# Design review of a minibinder against GldH

The target is the gliding motility lipoprotein GldH from Bacteroidota.

Target sequence: MVKMVSQKDDPIADVTNLKTKAIKVNKMCRYTSLAPLLLIIAAAFNLSSCDERPYFEEYLKVDQSGWIADSSARFQVEIEDTSSAYALVFNLRANDNYPYSNLYLFRKILSEESTEYADTAQLFLADAYGRWLGDGIGELKTFQRAYRREPLSFRKKGVYTFEFSQAMRTKALTGVEEVGLTVYKIEDGKDNK

Starting binder sequence: QENHLKKFRKTMEELAKINITDEEELKKEFEKLVKKHGIDFDYNEENFEFYLPSLKERLKELQ

Backbone model:
């Protein structure tokens, strides 16, 4: 059973916020104009492992003919610790031929028994200038978007399937190279300090 | 058919030519231009709030 409140995600702020929470729990990395001193401090932080290693990470390739509307991307994640929260990040890798400034997604979370959650979300991929909001050099851009603002909690251990399908008004959505899911485990109580 | 990104860029370019400084008027004009150019997505507060910073930046460039 998943404790979730359906809400629209802030595409950029949510991803940054969730990654920052995971980083704050494990490690702090800083940059200033004093580069030599920062290198020594950064090396000390690296000894404690400035590790953003996810609990789960997987990418699925999209066929060159496009992301078909009836074809969902599915990720199976085993939840073993119900006392922890989990921050989910949806990943999209798209090329310059992607024709929209946004992406609507149908999203589902399935347990072995039932559909635990379903909604439609909007991701913003370009700004008002048409500049891509993703990371990368050249034609390929990576977009990382939090599933929702608050990390998810699960009442039952087990395998959960996270489904994503494109909800654009097209049968085959072009310009999508890969779809991925990254999950960060956030141990209870650490963010509150 | 003209794709969504090109229609959206055209909408933003037209909106930037209108010298509006009031956010409520800007929101109204944005909604009208979205409909005018046949952009097929639901306008809502979230979409406006997301685009507003880059729209303000672009308006500065054209003034």
């Amino acid at each position: 059973m998943v404790k979730m409140v359906s809400q629209k995600d802030d595409p950029i702020a949510d991803v940054t916020n969730l990654k920052t929470k995971a980083i704050k729990v494990n490690k702090m990395c800083r940059y200033t104009s004093l580069a030599p001193l920062l290198l020594i401090i950064a090396a000390a932080f690296n000894l404690s492992s400035c590790d953003e290693r996810p609990y789960f990470e997987e990418y699925l390739k999209v066929d060159q003919s496009g992301w078909i509307a009836d074809s969902s991307a599915r990720f199976q994640v085993e939840i073993e610790d119900t006392s922890s929260a989990y921050a989910l990040v949806f990943n999209l890798r798209a090329n310059d031929n992607y024709p929209y400034s946004n992406l609507y997604l149908f999203r589902k979370i399935l347990s072995e028994e039932s559909t635990e959650y379903a909604d439609t979300a909007q991701l913003f991929l370009a700004d008002a200038y048409g500049r891509w909001l993703g990371d990368g050099i050249g034609e390929l851009k990576t977009f990382q978007r939090a599933y929702r603002r608050e990390p998810l909690s699960f009442r039952k251990k087990g395998v959960y399937t996270f489904e994503f399908s494109q909800a654009m008004r097209t049968k085959a959505l072009t310009g999508v190279e890969e779809v991925g899911l990254t999950v960060y485990k956030i141990e209870d109580g650490k963010d509150n300090k | 058919q003209e794709n969504h990104l090109k229609k959206f860029r055209k909408t933003m370019e037209e909106l930037a030519k209108i010298n509006i400084t009031d956010e409520e008027e800007l929101k109204k004009e944005f909604e009208k231009l979205v409909k005018k150019h046949g952009i097929d997505f639901d306008y809502n507060e979230e979409n406006f709030e997301f685009y507003l910073p880059s729209l303000k930046e672009r308006l500065k460039e054209l003034q």

Every structure and every effect on binding described here comes from computational prediction, not from measurement.

1. The first design carries H4R/D42Q, and the predicted verdict is strongly destabilizing for binding. In the starting binder, His4 in helix 1 rests against target Tyr100, while Asp42, in a loop, only grazes target Tyr104. The replacements trade a ring for a long cationic side chain and remove a negative charge. The variant cannot be placed reliably on the target, so no new contacts explain the loss and neither replacement can be singled out. The starting binder remains the current lead.

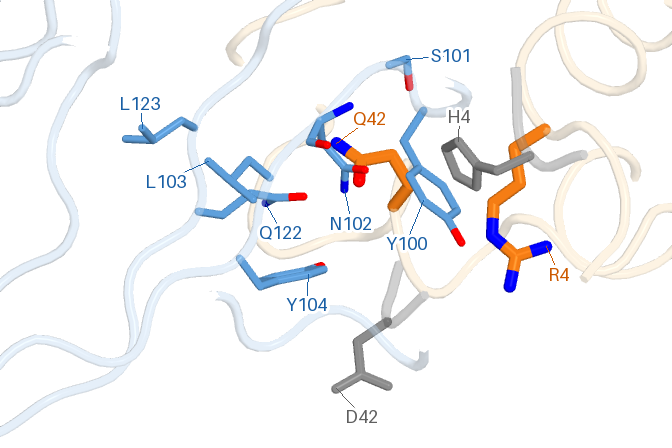
H4R/D42Q near target Tyr100, Asn102 and Tyr104, with old side chains in gray, new ones in orange and target residues in blue. Each close-up shows one of several predicted models, with close polar atoms joined by dashes; the discussion ignores those that don't recur across predictions.

2. When Y51A/E57D/R58W/E61Q is applied, contact with the target is predicted to weaken sharply. All four positions lie in binder helix 3. Tyr51 hydrogen-bonds to target Ser101 and lies against target Phe124, Asp127 and Ala128. Binder Glu57 and Arg58 bond through their backbones to target Tyr129, which binder Glu61 also engages, and Glu57 forms a salt bridge with target Arg131. No dependable binding mode emerges afterward. Losing the aromatic ring and shortening the salt-bridging acid are both plausible causes, but their effects cannot be separated. The replacements are dropped.

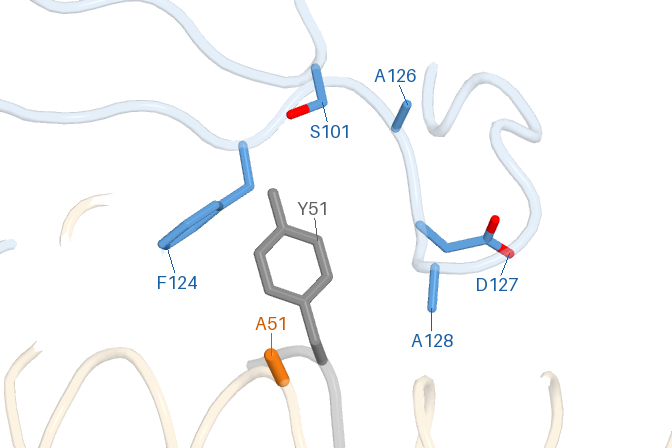
Y51A beside target Ser101, Phe124, Asp127 and Ala128.

3. If the binder is given R9K/F41W/Y51R/R58N, it is expected to bind the target far worse. In the current lead, Arg9 in helix 1 hydrogen-bonds to the backbone of target Gly130, and loop residue Phe41 brushes target Tyr104. Binder Tyr51 and Arg58 are again replaced, and the variant's placement is uncertain. Arginine at position 51 keeps bulk but lacks the aromatic ring that met target Phe124, which may matter, although three other replacements cloud that inference. The current lead is unchanged.

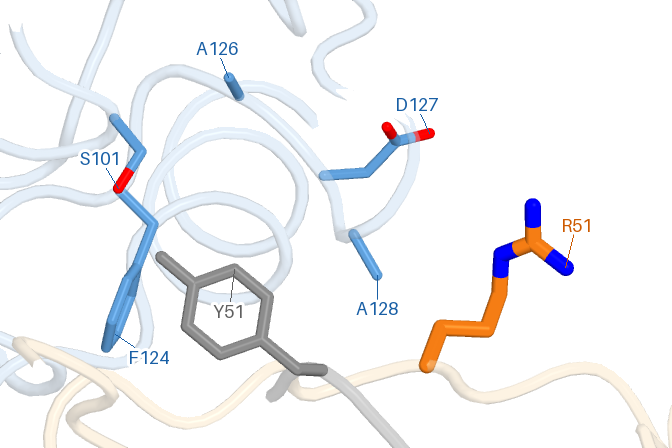
Y51R beside target Ser101, Phe124, Asp127 and Ala128.

4. H4L/N19G/N47D/R58Y makes predicted binding much weaker. Binder Asn47 in helix 3 hydrogen-bonds to target Gln122 and sits against target Phe124. Aspartate has a similar shape, but it puts a charge beside that ring and its side chain cannot donate a hydrogen bond. The design also alters the binder residues at positions 4 and 58, which meet target Tyr100 and Tyr129, and may loosen a loop by replacing Asn19, which has no lasting target contact. Without a trustworthy model of the complex these remain possibilities, and nothing is carried forward.

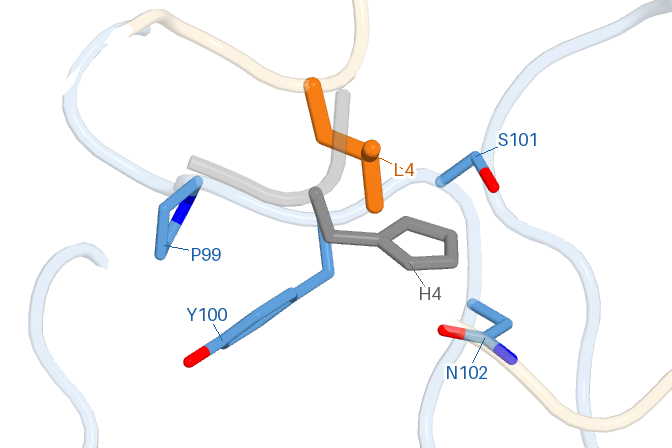
H4L near target Pro99, Tyr100, Ser101 and Asn102.

5. Taken as a set, H4Q/D40N/S54K/K56R appears to disfavor binding heavily in the prediction. Binder Asp40 in the loop and Lys56 in helix 3 make no consistent contact, whereas His4 meets target Tyr100. Binder Ser54, in helix 3, nestles against target Asp127 and Tyr129 and hydrogen-bonds to the backbone of target Ala128. A long, charged lysine might fail to reproduce that bond, but the variant settles into no clear position that would confirm this. The starting binder stays the current lead.

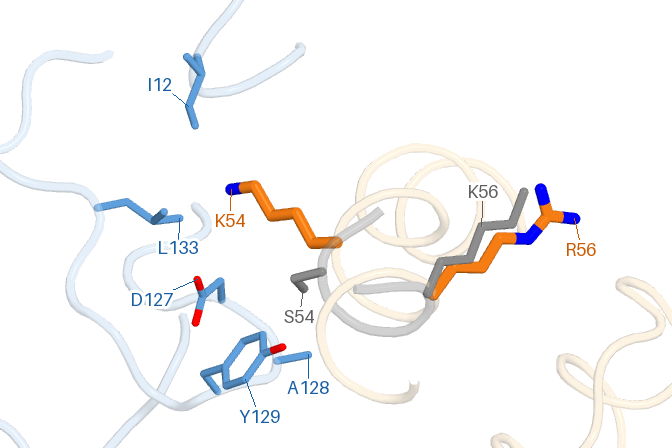
S54K/K56R with target Asp127, Ala128, Tyr129 and Leu133.

6. The change here is F41L/E46W, and the computed verdict is severely destabilizing for binding. Both binder residues are marginal in the current lead: Phe41 skims target Tyr104, and Glu46 in helix 3 just reaches target Gln122 and Phe124. The design takes a ring out of the loop and puts a larger one on the helix, and no credible bound arrangement results. Such faint original contacts do not explain so large a loss. Both replacements are discarded.

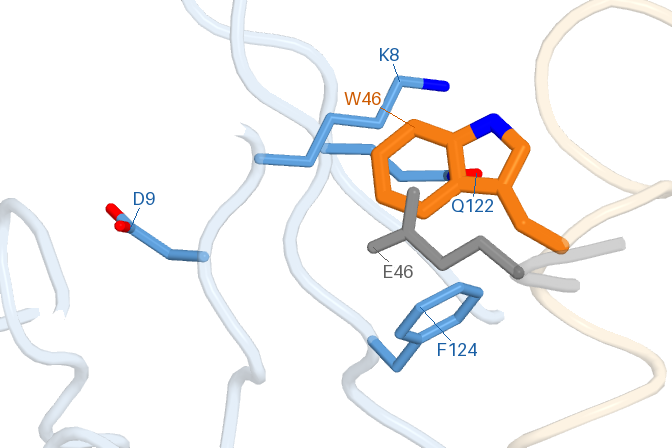
E46W near target Lys8, Asp9, Gln122 and Phe124.

7. When D42Q/S54Q is applied, contact with the target is predicted to strengthen. Where binder Asp42 hardly reached target Tyr104, Gln42 lies against target Tyr100 and makes backbone hydrogen bonds to the target's strand residues Asn102 and Tyr104. Binder Gln54 keeps the serine's contacts, including the bond to the backbone of target Ala128, and now also packs against that alanine. Elsewhere, binder Asn3 leaves target Pro99, binder Tyr51 leaves target Phe124, and binder Arg58 loses its backbone bond to target Tyr129. Closer engagement of the loop may outweigh these losses, but the gain belongs to the pair, and D42Q fared badly alongside H4R in design 1. This design becomes the current lead.

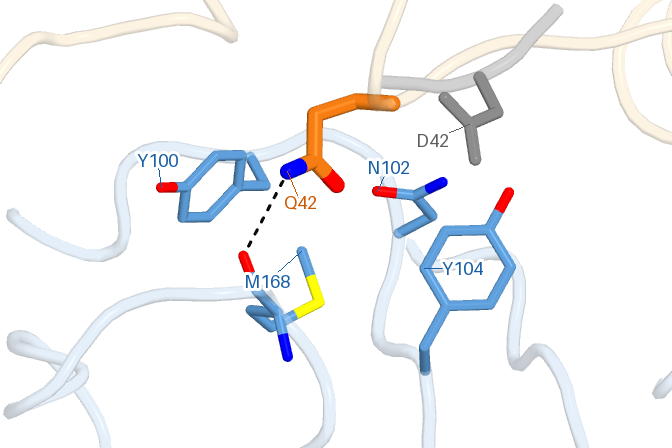
D42Q among target Tyr100, Asn102, Tyr104 and Met168.

8. If the current lead is given Q1M/Y43G, it is expected to bind much less well. Binder Gln1, at the start of the chain, touches target Pro99 and hydrogen-bonds to the backbone of target Ala172, while binder loop residue Tyr43 bonds to target Ser101. Neither methionine nor glycine offers an equivalent polar side chain, and glycine may also make the loop too mobile. The bound geometry is too uncertain to test either idea, and the replacements are not kept.

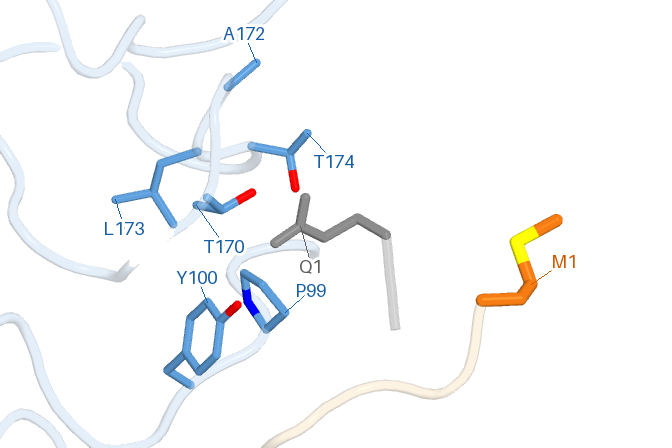
Q1M near target Pro99, Tyr100 and Ala172.

9. L5F/F50M makes modelled binding far weaker. Binder Leu5 in helix 1 shares a backbone-to-backbone hydrogen bond with target Pro99 and fits against target Tyr100, Ser101 and Trp132. Binder Phe50 in helix 3 covers the hydrophobic target pair Phe124 and Leu133. Phenylalanine could crowd the first site, and flexible methionine could cover the second less well than a flat ring, but there is no reliable structure to distinguish these readings. Design 7 remains the current lead.

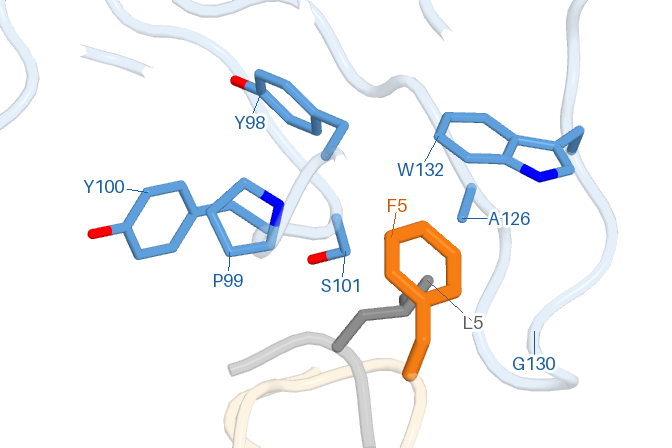
L5F among target Pro99, Tyr100, Ser101 and Trp132.

10. Taken as a pair, Q54I/R58Y appears to disfavor predicted binding strongly. In helix 3 of the current lead, Gln54 hydrogen-bonds to the backbone of target Ala128, and both Gln54 and Arg58 lean on target Tyr129. Isoleucine is branched and nonpolar, so it plausibly suits the polar backbone of this target loop poorly. However, R58Y also featured in the loss in design 4, and this variant has no well-defined placement, so either replacement could be responsible. Neither is retained.

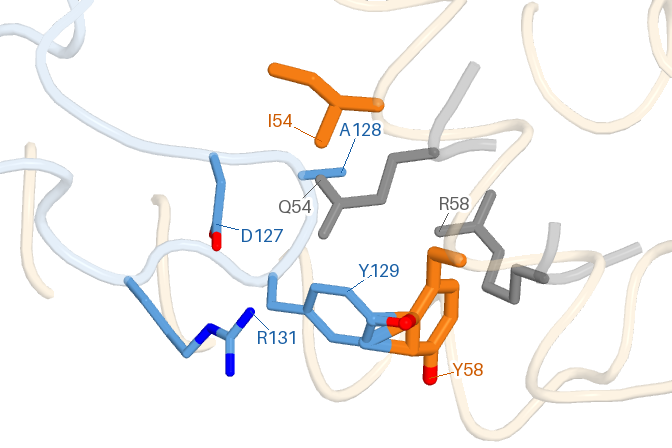
Q54I/R58Y beside target Asp127, Ala128, Tyr129 and Arg131.

11. For Y43W/F50V, the predicted verdict is strongly destabilizing for binding. Tryptophan removes the hydroxyl from binder loop residue Tyr43, a hydrogen-bond partner of target Ser101. Valine gives binder position 50 much less reach toward target Phe124 and Leu133. The new contacts cannot be established. Together with designs 8 and 9, the result suggests that the original aromatic residues suit these sites, although neither is ever replaced alone. The current lead stands.

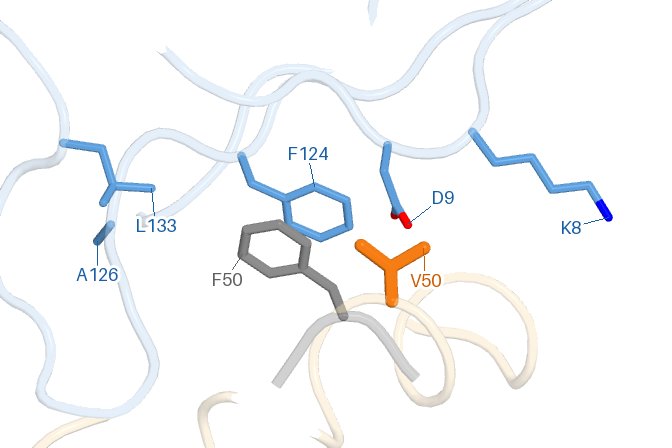
F50V near target Phe124, Ala126 and Leu133.

12. When F41L/Q42K/Q54N/R58K is applied, contact with the target is expected to weaken greatly. In the binder loop, Phe41 lightly touches target Arg169, and Gln42 engages target Tyr100, Asn102 and Tyr104. Lysine at position 42 would bring positive charge into the neighborhood of that arginine. In binder helix 3, Asn54 may not match the glutamine's bonding geometry at target Ala128, and Lys58 offers target Tyr129 no flat guanidinium group. These are inferences only, since the complex is not modelled with confidence. Design 7 is still the current lead.

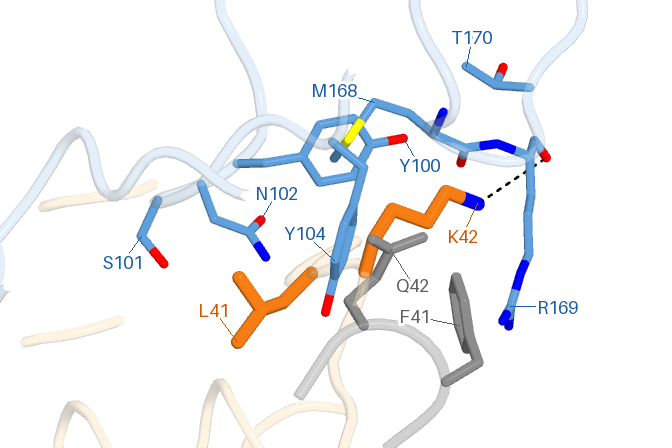
Q42K/F41L among target Tyr100, Asn102, Tyr104 and Arg169.

13. If the binder is given L5Q/L62K, it is predicted to bind the target better. Binder Gln5 gives up the leucine's backbone bond to target Pro99 and its close packing, and only grazes target Gly130 and Trp132. Position 62 in binder helix 3 has no stable contact before or after. The binder as a whole shifts: its His4 moves from target Pro99 to Trp132, its Lys7 bonds to the backbone of Pro99, and its Ile39 pairs backbone to backbone with target Ser101. Binder Phe8 leaves Ser101, and binder Arg9 loses its bond to target Gly130. The new side chains' own contacts do not explain the gain, which may come from this repositioning. Both replacements join the current lead.

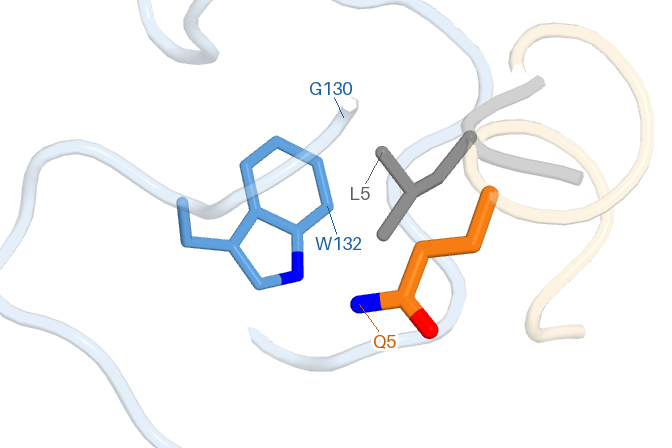
L5Q beside target Gly130 and Trp132.

14. H4R/D40L makes computed binding much weaker. Binder Arg4 keeps the histidine's contact with target Trp132, adds target Pro99, and hydrogen-bonds to the backbones of target Tyr98 and Tyr100. Binder Leu40 touches target Ser101 as well as Asn102, which the aspartate already met. Binder Phe8, Met12 and Tyr51 gain contacts with target Asp127, Ala128 and Phe124, respectively. Against this, binder Lys7 loses its bond to target Pro99, and binder Gln42 and Gln54 stop packing against target Tyr104 and Asp127. This mixed exchange does not account for the large drop, a reminder that added contacts need not mean a better design. Design 13 remains the current lead.

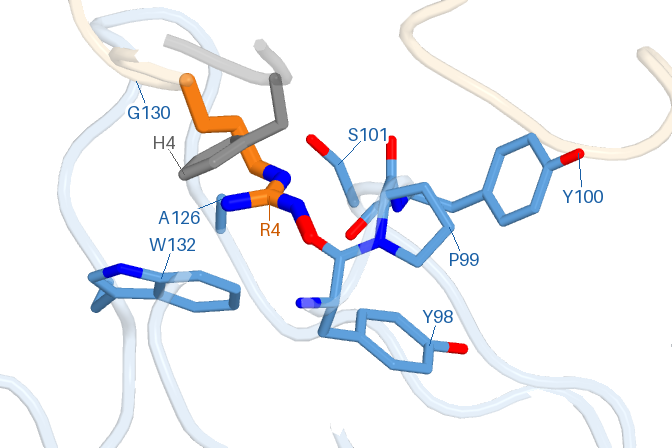
H4R with target Tyr98, Pro99, Tyr100, Gly130 and Trp132.

15. Taken together, H4R/D40L/N47S/R58H appears to favor binding in the prediction. Binder Arg4 now hydrogen-bonds to the backbone of target Gly130 while staying against Trp132, and binder Leu40 again meets target Ser101 and Asn102. In binder helix 3, the smaller Ser47 preserves the asparagine's contacts with target Gln122 and Phe124, and His58 hydrogen-bonds to target Tyr129, where arginine only rested. Binder Gln5, Phe8 and Met12 gain packing with target Gly130, Ser101 and Ala128, respectively. Binder Lys7 loses its bond to target Pro99, and binder Gln54 withdraws from target Asp127 and Tyr129. Only N47S/R58H separates this design from design 14, so that pair reverses the outcome in this background, perhaps by reseating helix 3. All four replacements are carried forward.

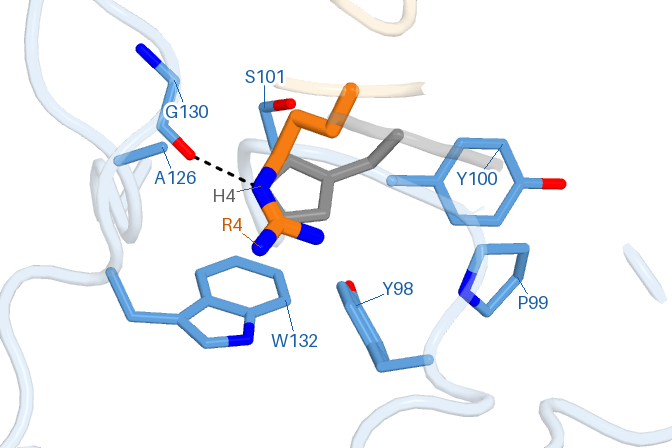
H4R near target Tyr98, Pro99, Tyr100, Gly130 and Trp132.

Design 15 is the best overall, carrying H4R/L5Q/D40L/D42Q/N47S/S54Q/R58H/L62K relative to the start. Its interface is modelled with confidence, and it is predicted to bind far better than the starting binder.

Final binder sequence: QENRQKKFRKTMEELAKINITDEEELKKEFEKLVKKHGILFQYNEESFEFYLPQLKEHLKEKQ

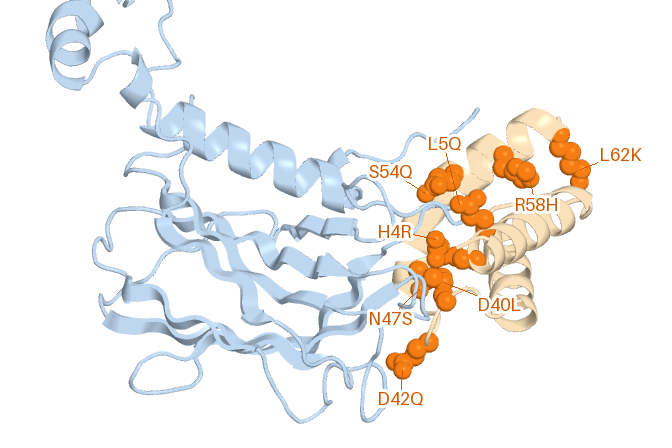
The final complex, with the target in pale blue, the binder in pale orange and the side chains that differ from the start as orange spheres.

The predictions favor a binder that holds GldH with two helices and a loop. In helix 3, they favor aromatic residues at positions 50 and 51, with Phe50 against target Pro11, Phe124 and Leu133, and Tyr51 against target Phe124, Asp127 and Ala128. Polar binder side chains flank these rings: Asn44, Glu46 and Ser47 bond to target Gln122, Gln54 to the backbone of target Ala128, and His58 to target Tyr129. In helix 1, nonpolar Phe8 and Met12 cover target Ala128, while polar Arg4 and Gln5 meet target Gly130.

In the binder loop, the predictions favor backbone hydrogen bonds from Ile39, Phe41 and Gln42 to target Ser101, Asn102 and Tyr104. The ring of Phe41 sits among target Tyr100, Tyr104, Met168 and Arg169, and the neutral amide of Gln42 bonds to that arginine.

The predictions argue against replacing the binder's aromatic residues at positions 41, 43, 50 and 51, and against lysine, isoleucine or asparagine at position 54, although each warning rests on designs with several replacements. They also caution against transferring replacements piecemeal: H4R/D40L is favored here only in the company of N47S/R58H.